# Reading a nanobody interface on a DUF3768 protein

The target is a DUF3768 domain-containing protein from Flavobacteriaceae. Its site is largely helical, with contributions from strands and loops, and mixes hydrophobic, polar and charged side chains.

Target sequence: MNYNTKLLAEQNDMFRKHIGMLEADTIEVKGKYCMTQGVANLTNFQKLDTLIKLWEYNDFSVEEDVYNEHSFGRITLDENKQDILWKIDYFDTNYEYGSEDPSNLNITRRVLTVMLPSEY

Starting nanobody: QVQLVESGGGLVQAGGSLRLSCAASGFTFGDDDSAWFRRAPGKEREFVAAIDAEDGRQFYTDSVKGRFTISRDHAKNTVSLQMNSLRPEDTAVYYCATIPTARFSAYWGQGTRVTVSA

All structures and binding outcomes here are computed predictions rather than measurements. Numbering runs sequentially along each chain, without an antibody scheme. Each round modifies the reference, the best design so far, and its substitutions carry forward only if they improve on it.

## Round 1

What follows from D to Y at position 55 and F to V at position 59, both in CDR2?

Result: The pair is predicted to diminish binding. Binder F59 lies against target F45, L48, D49 and I52, whereas the smaller valine reaches only F45 and I52. Binder Y55 finds no lasting partner. Hydrogen bonds from binder D33 and D52 to target N44 disappear, as does the D52 bond to the target F45 backbone, so the cost may be partly indirect.

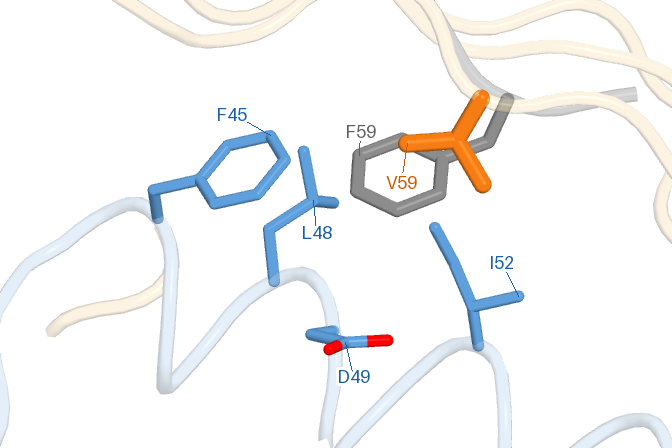
F to V at position 59 beside target F45, L48, D49 and I52, with the old side chain gray, the new one orange and target residues blue. These views use one predicted model apiece and draw its polar contacts as dashes; only those that persist from model to model count as bonds in the text.

## Round 2

How does the design respond to D to Y at position 33 in CDR1 and A to Y at position 106 in CDR3?

Result: The predicted effect is strongly negative. Binder Y33 still touches target L48 but now bonds to the backbone of target N44, and binder D52 loses its hydrogen bonds. Binder A106 pairs its backbone with those of target G20 and L22; tyrosine instead rests against target I19, G20 and M21. The bulky rings may disturb closely fitted polar contacts.

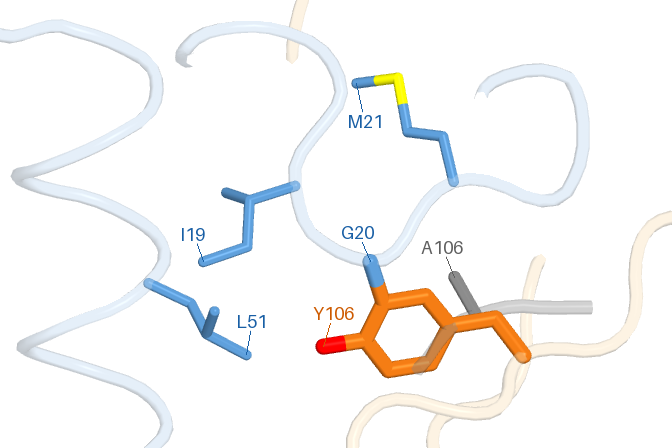
A to Y at position 106, with target I19, G20, M21 and L51.

## Round 3

What is the effect of D to E at position 52 in CDR2 with A to D at position 106?

Result: By the model, this variant is less likely to bind. The longer binder E52 keeps a hydrogen bond to target N44 but misses the target F45 backbone. Binder D106 bonds to the target L22 backbone, yet both it and binder F104 lose their backbone pairing with target G20. Either region could account for the decline.

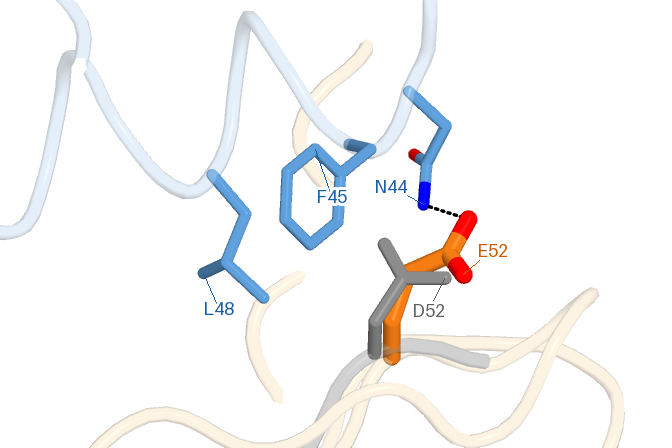
D to E at position 52, with target N44, F45 and L48.

## Round 4

What happens when CDR2 takes R to W at position 57 and F to V at position 59?

Result: Binding is predicted to diminish sharply. In the reference, both binder residues cover target F45, and R57 forms a salt bridge with target E79. Tryptophan cannot supply that charge, but the variant has no reliable placement on the target, so its contacts cannot confirm a cause.

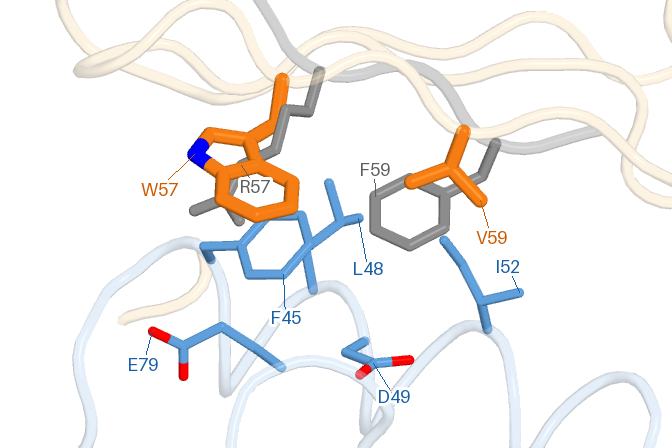
R to W at position 57 and F to V at position 59, with target F45, L48, D49, I52 and E79.

## Round 5

How do R to I at position 57 and T to H at position 101, in CDR3, fare?

Result: The predicted effect is negative. Binder I57 still meets target F45 but gives up the salt bridge to target E79. Binder H101 bonds to target N44, as threonine does, while leaving target L48. Binder D33 and D52 lose their hydrogen bonds, perhaps because the larger ring crowds their shared partner.

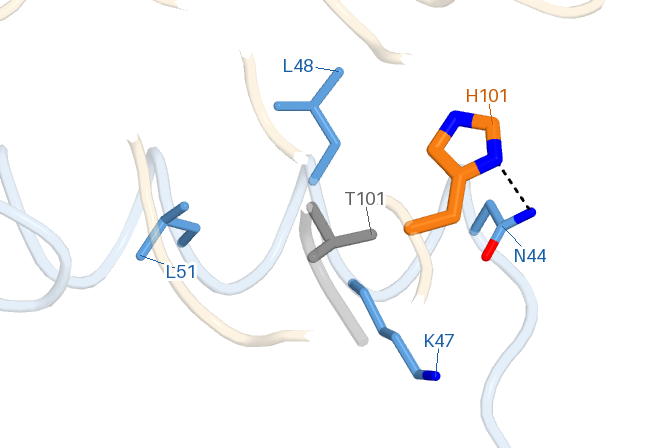
T to H at position 101, with target N44, K47, L48 and L51.

## Round 6

What comes of A to G at position 50 in CDR2 and F to M at position 104 in CDR3?

Result: The model makes this design less likely to bind. Glycine removes the methyl group that touches target L48. Binder F104 sits among target I19, M35, L51 and V114, while methionine retains only M35 and L51 and loses the backbone bond to target G20. Both substitutions plausibly leave hydrophobic surface less well filled.

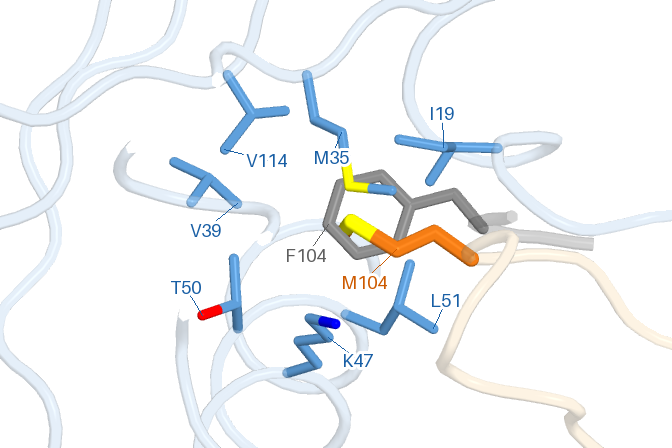
F to M at position 104, with target residues including I19, M35, L51 and V114.

## Round 7

What if F to V at position 59 accompanies R to K at position 103 in CDR3?

Result: Predicted binding is about the same, and the reference stays. Binder V59 keeps only target F45, and binder position 103 goes from grazing target M35 to having no stable partner. The lost packing appears tolerable here, which cautions against blaming valine alone for rounds 1 and 4.

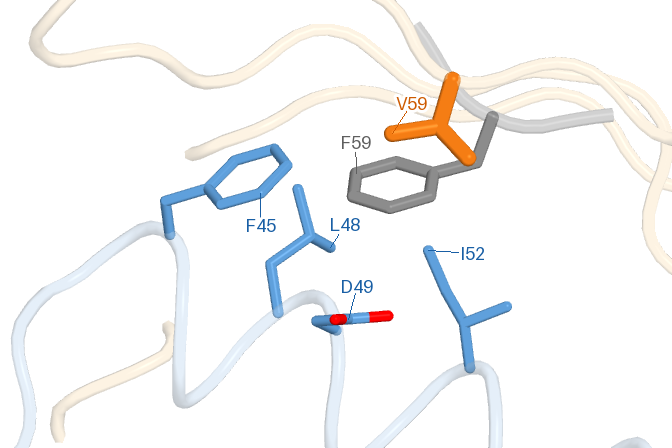
F to V at position 59, with target F45, L48, D49 and I52.

## Round 8

How does CDR3 take A to D at position 102 and A to S at position 106?

Result: The predicted effect is neutral, so neither is kept. Binder A102 only brushes target M35 and K47, and aspartate makes no persistent contact. Binder S106 bonds to the target G20 backbone, replacing alanine's pairing with G20 and L22. Binder F104 gains target Y33 but loses target V114 and its G20 hydrogen bond. These exchanges may roughly cancel.

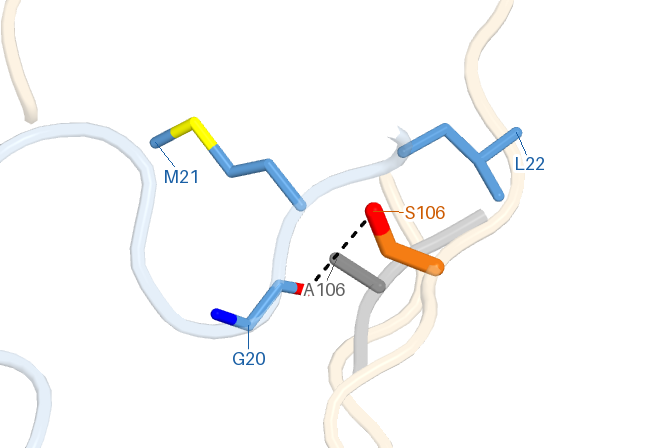
A to S at position 106, with target G20, M21 and L22.

## Round 9

What follows from A to F at position 50 with R to W at position 57?

Result: This design is far less likely to bind, by the model. No dependable arrangement of the complex emerges. Phenylalanine may be too bulky where binder A50 meets target L48. However, the tryptophan, which removes the charge facing target E79, also appears in round 4 with the same outcome and could be responsible.

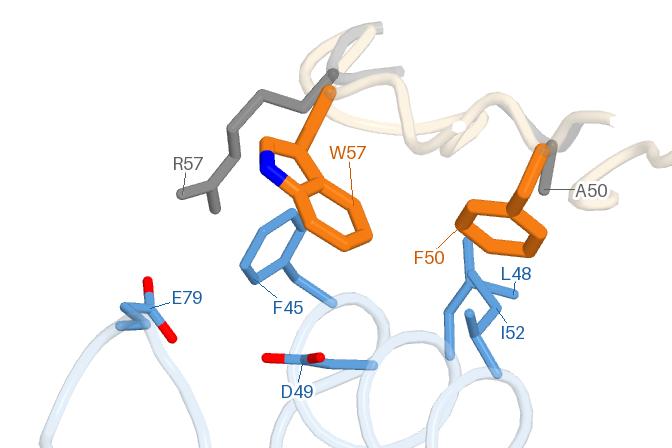
A to F at position 50 and R to W at position 57, laid onto the earlier design's pose, with target F45, L48, D49, I52 and E79.

## Round 10

What do D to L at position 33 and I to P at position 51, in CDR2, do?

Result: They are predicted to diminish binding greatly, and the binder's placement becomes uncertain. Leucine cannot reproduce the side-chain hydrogen bond from binder D33 to target N44. Binder I51 hardly reaches target L48, but proline there could distort the nanobody's own strand. Both explanations rest on general chemistry alone.

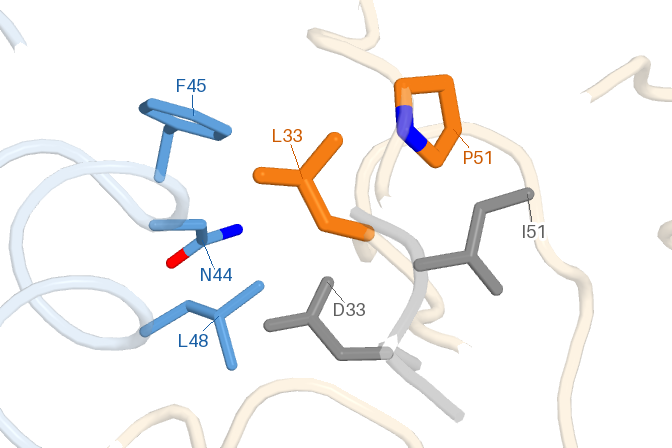
D to L at position 33 and I to P at position 51, with target N44, F45 and L48.

## Round 11

How do D to I at position 33 and R to L at position 57 compare with the reference?

Result: The predicted effect is large and negative. Binder I33 and L57 still touch target L48 and F45, respectively, but the hydrogen bond to target N44 and the salt bridge to target E79 are gone. Binder D52 also loses hold of target F45. Hydrophobic contact alone seems a poor replacement for these polar links.

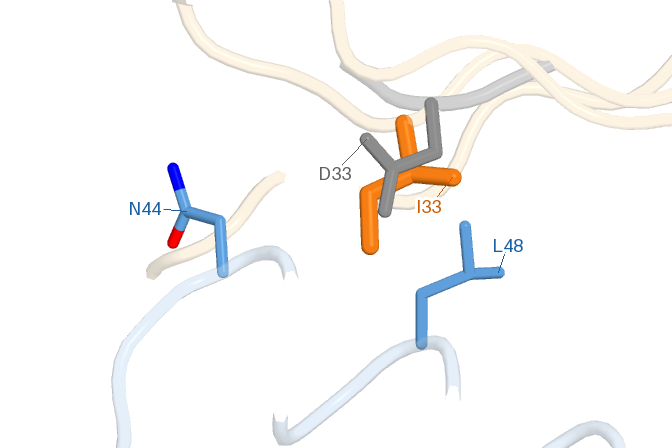
D to I at position 33, with target N44 and L48.

## Round 12

What happens with D to N at position 33 and A to S at position 106?

Result: The pair is predicted to boost binding and becomes the reference. Binder N33 preserves aspartate's bond to target N44 and contact with target L48. Binder S106 again bonds to the target G20 backbone, while binder F104 trades its own G20 bond for packing against target G20 and Y33. The salt bridge from binder R45 to target E23 is lost.

A neutral amide may be easier to bury beside leucine than a charged carboxylate. Serine's neutral showing in round 8 fits this idea, although its different partner there prevents firm credit.

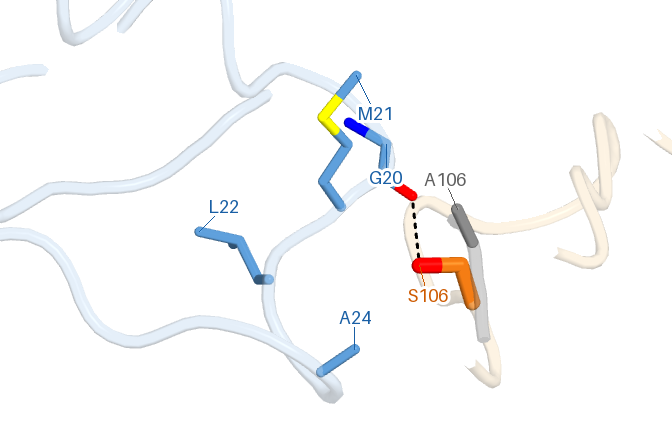
A to S at position 106, with target G20, M21, L22 and A24.

## Round 13

What is the effect of S to K at position 106 and Y to P at position 107 in CDR3?

Result: The modelled design is less likely to bind than the new reference. Binder K106 lies along target M21 and L22 without serine's bond to target G20, and binder W108 loses target M21. Binder position 107 has no consistent contact before or after, though proline could reshape the end of the loop.

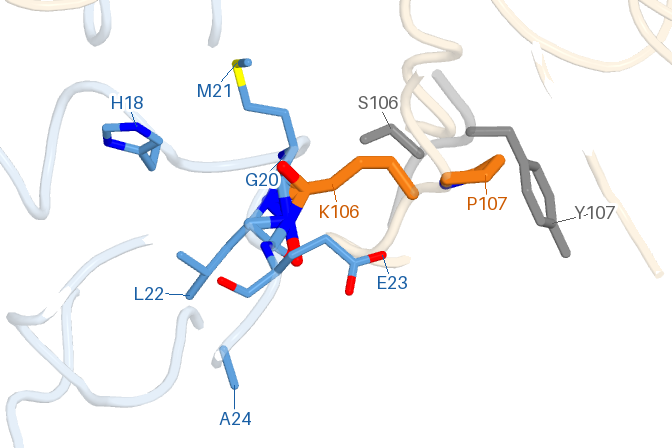
S to K at position 106 and Y to P at position 107, with target H18 and G20 through A24.

## Round 14

How does CDR1 respond to F to I at position 29 and D to G at position 31?

Result: Predicted binding is essentially unchanged, so the reference stands. Neither position engages the target steadily in either form, which probably explains the tolerance. Elsewhere, binder R45 regains target E23 and binder T101 regains target L48, without evident benefit.

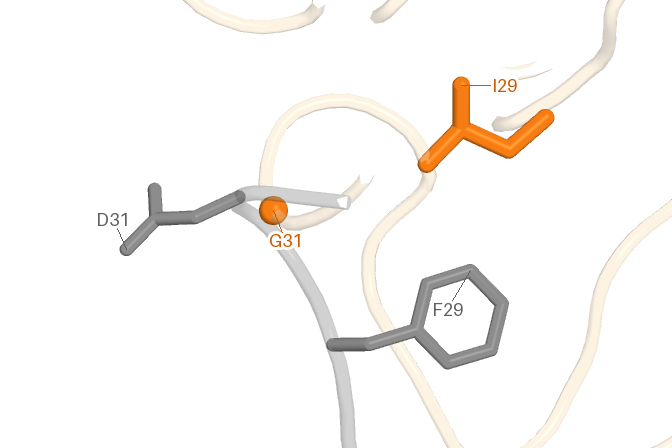
F to I at position 29 and D to G at position 31, with the old binder laid onto the new pose and no target residue near enough to draw.

## Round 15

What comes of E to Y at position 54 and F to L at position 59 in CDR2?

Result: Together they are predicted to diminish binding. Binder Y54 touches target N44, as glutamate does. Binder L59 keeps target F45, L48 and D49 but misses I52, and binder T61 loses its hydrogen bond to target E56. A looser fit along this helix is possible, though round 7 suggests that losing target I52 is insufficient by itself.

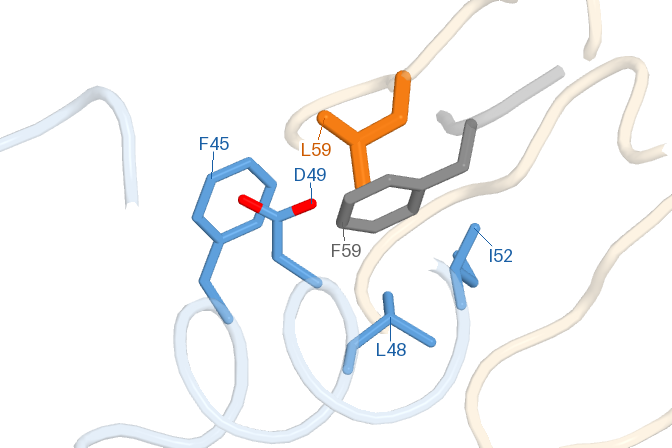
F to L at position 59, with target F45, L48, D49 and I52.

## Round 16

How do F to R at position 59 and T to Q at position 101 fare?

Result: Their predicted effect is negative. Binder R59 forms salt bridges with target D49 and D78, but leaves target L48 and approaches the positive target K53. Binder Q101 exchanges threonine's hydrogen bond to target N44 for a backbone-mediated bond to target K47. Repulsion and the lost N44 bond may outweigh the new charge pairs.

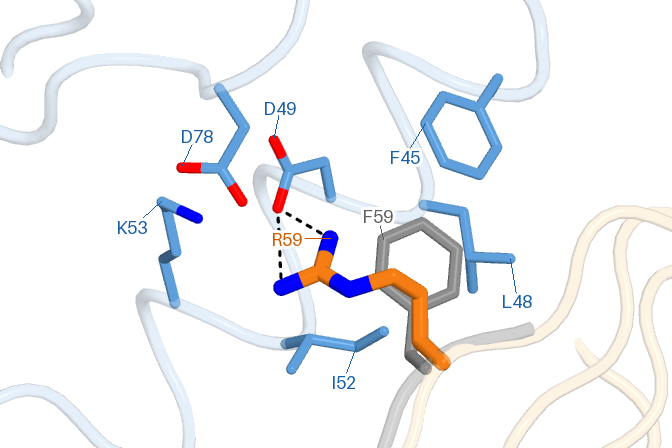
F to R at position 59, with target F45, L48, D49, I52, K53 and D78.

## Round 17

What if CDR2 swaps its acids, with D to E at position 52 and E to D at position 54?

Result: The model finds binding about equally likely, and the swap is not kept. Binder E52 retains the bond to the target F45 backbone but loses target N44, which the shorter binder D54 scarcely reaches. New links from binder R45 and W108 to target E23 may compensate. Glutamate at position 52 therefore need not explain round 3.

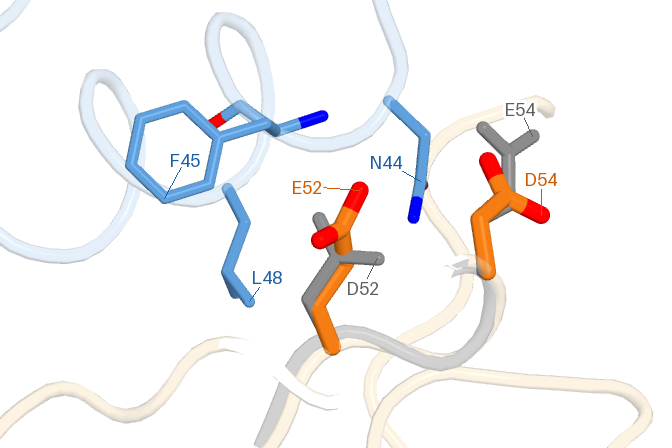
D to E at position 52 and E to D at position 54, with target N44, F45 and L48.

## Round 18

What follows from A to I at position 50 and F to Y at position 104?

Result: The predicted effect is positive, and both substitutions carry forward. Where binder A50 touches only target L48, isoleucine also reaches I52 and W55 along the same helix. Binder Y104 keeps the ring's contacts with target I19, Y33, C34, M35 and L51, exchanging G20 for V114. Binder R39, in the framework, gains a salt bridge to target D25. Fuller hydrophobic packing is a plausible reason, though neither substitution is tested alone.

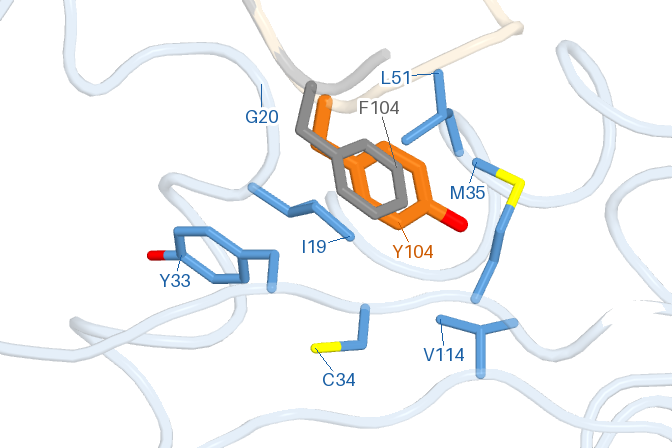
F to Y at position 104, with target I19, G20, Y33, C34, M35, L51 and V114.

## What this target wants from a binder

The best design overall comes from round 18 and carries N33, I50, Y104 and S106. By the model, it is far more likely to bind than the starting nanobody, and its interface is predicted with confidence.

Final nanobody: QVQLVESGGGLVQAGGSLRLSCAASGFTFGDDNSAWFRRAPGKEREFVAIIDAEDGRQFYTDSVKGRFTISRDHAKNTVSLQMNSLRPEDTAVYYCATIPTARYSSYWGQGTRVTVSA

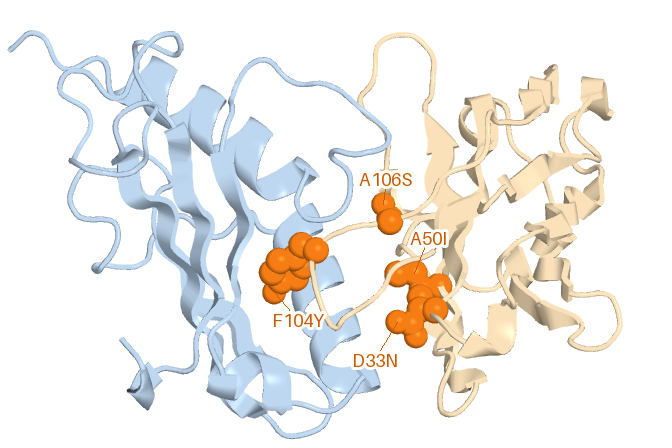
The whole final complex, with the target pale blue, the binder pale orange and side chains that differ from the start as orange spheres.

The predictions favor hydrophobic cover for target F45, L48, I52 and W55. Binder I50 and F59 provide it, helped by F37, F47 and I99. A medium-sized branched side chain appears to suit position 50. Phenylalanine remains the preferred choice at 59, although valine is tolerated in one pairing.

Around target N44, they favor compact hydrogen-bonding side chains: binder N33, D52 and T101. Nearby, binder R57 supplies both packing against target F45 and a positive charge for target E79. In CDR3, they favor an aromatic ring at 104 for the patch around target M35 and L51, and a small residue at 106 that bonds to the target G20 backbone.

The predictions argue against hydrophobic replacements at binder positions 33 and 57, larger residues at 101 and 106, reduced packing at 50 and 104, and proline at 51 or 107. Because every substitution is tried with a partner, these preferences are best supported where several rounds agree.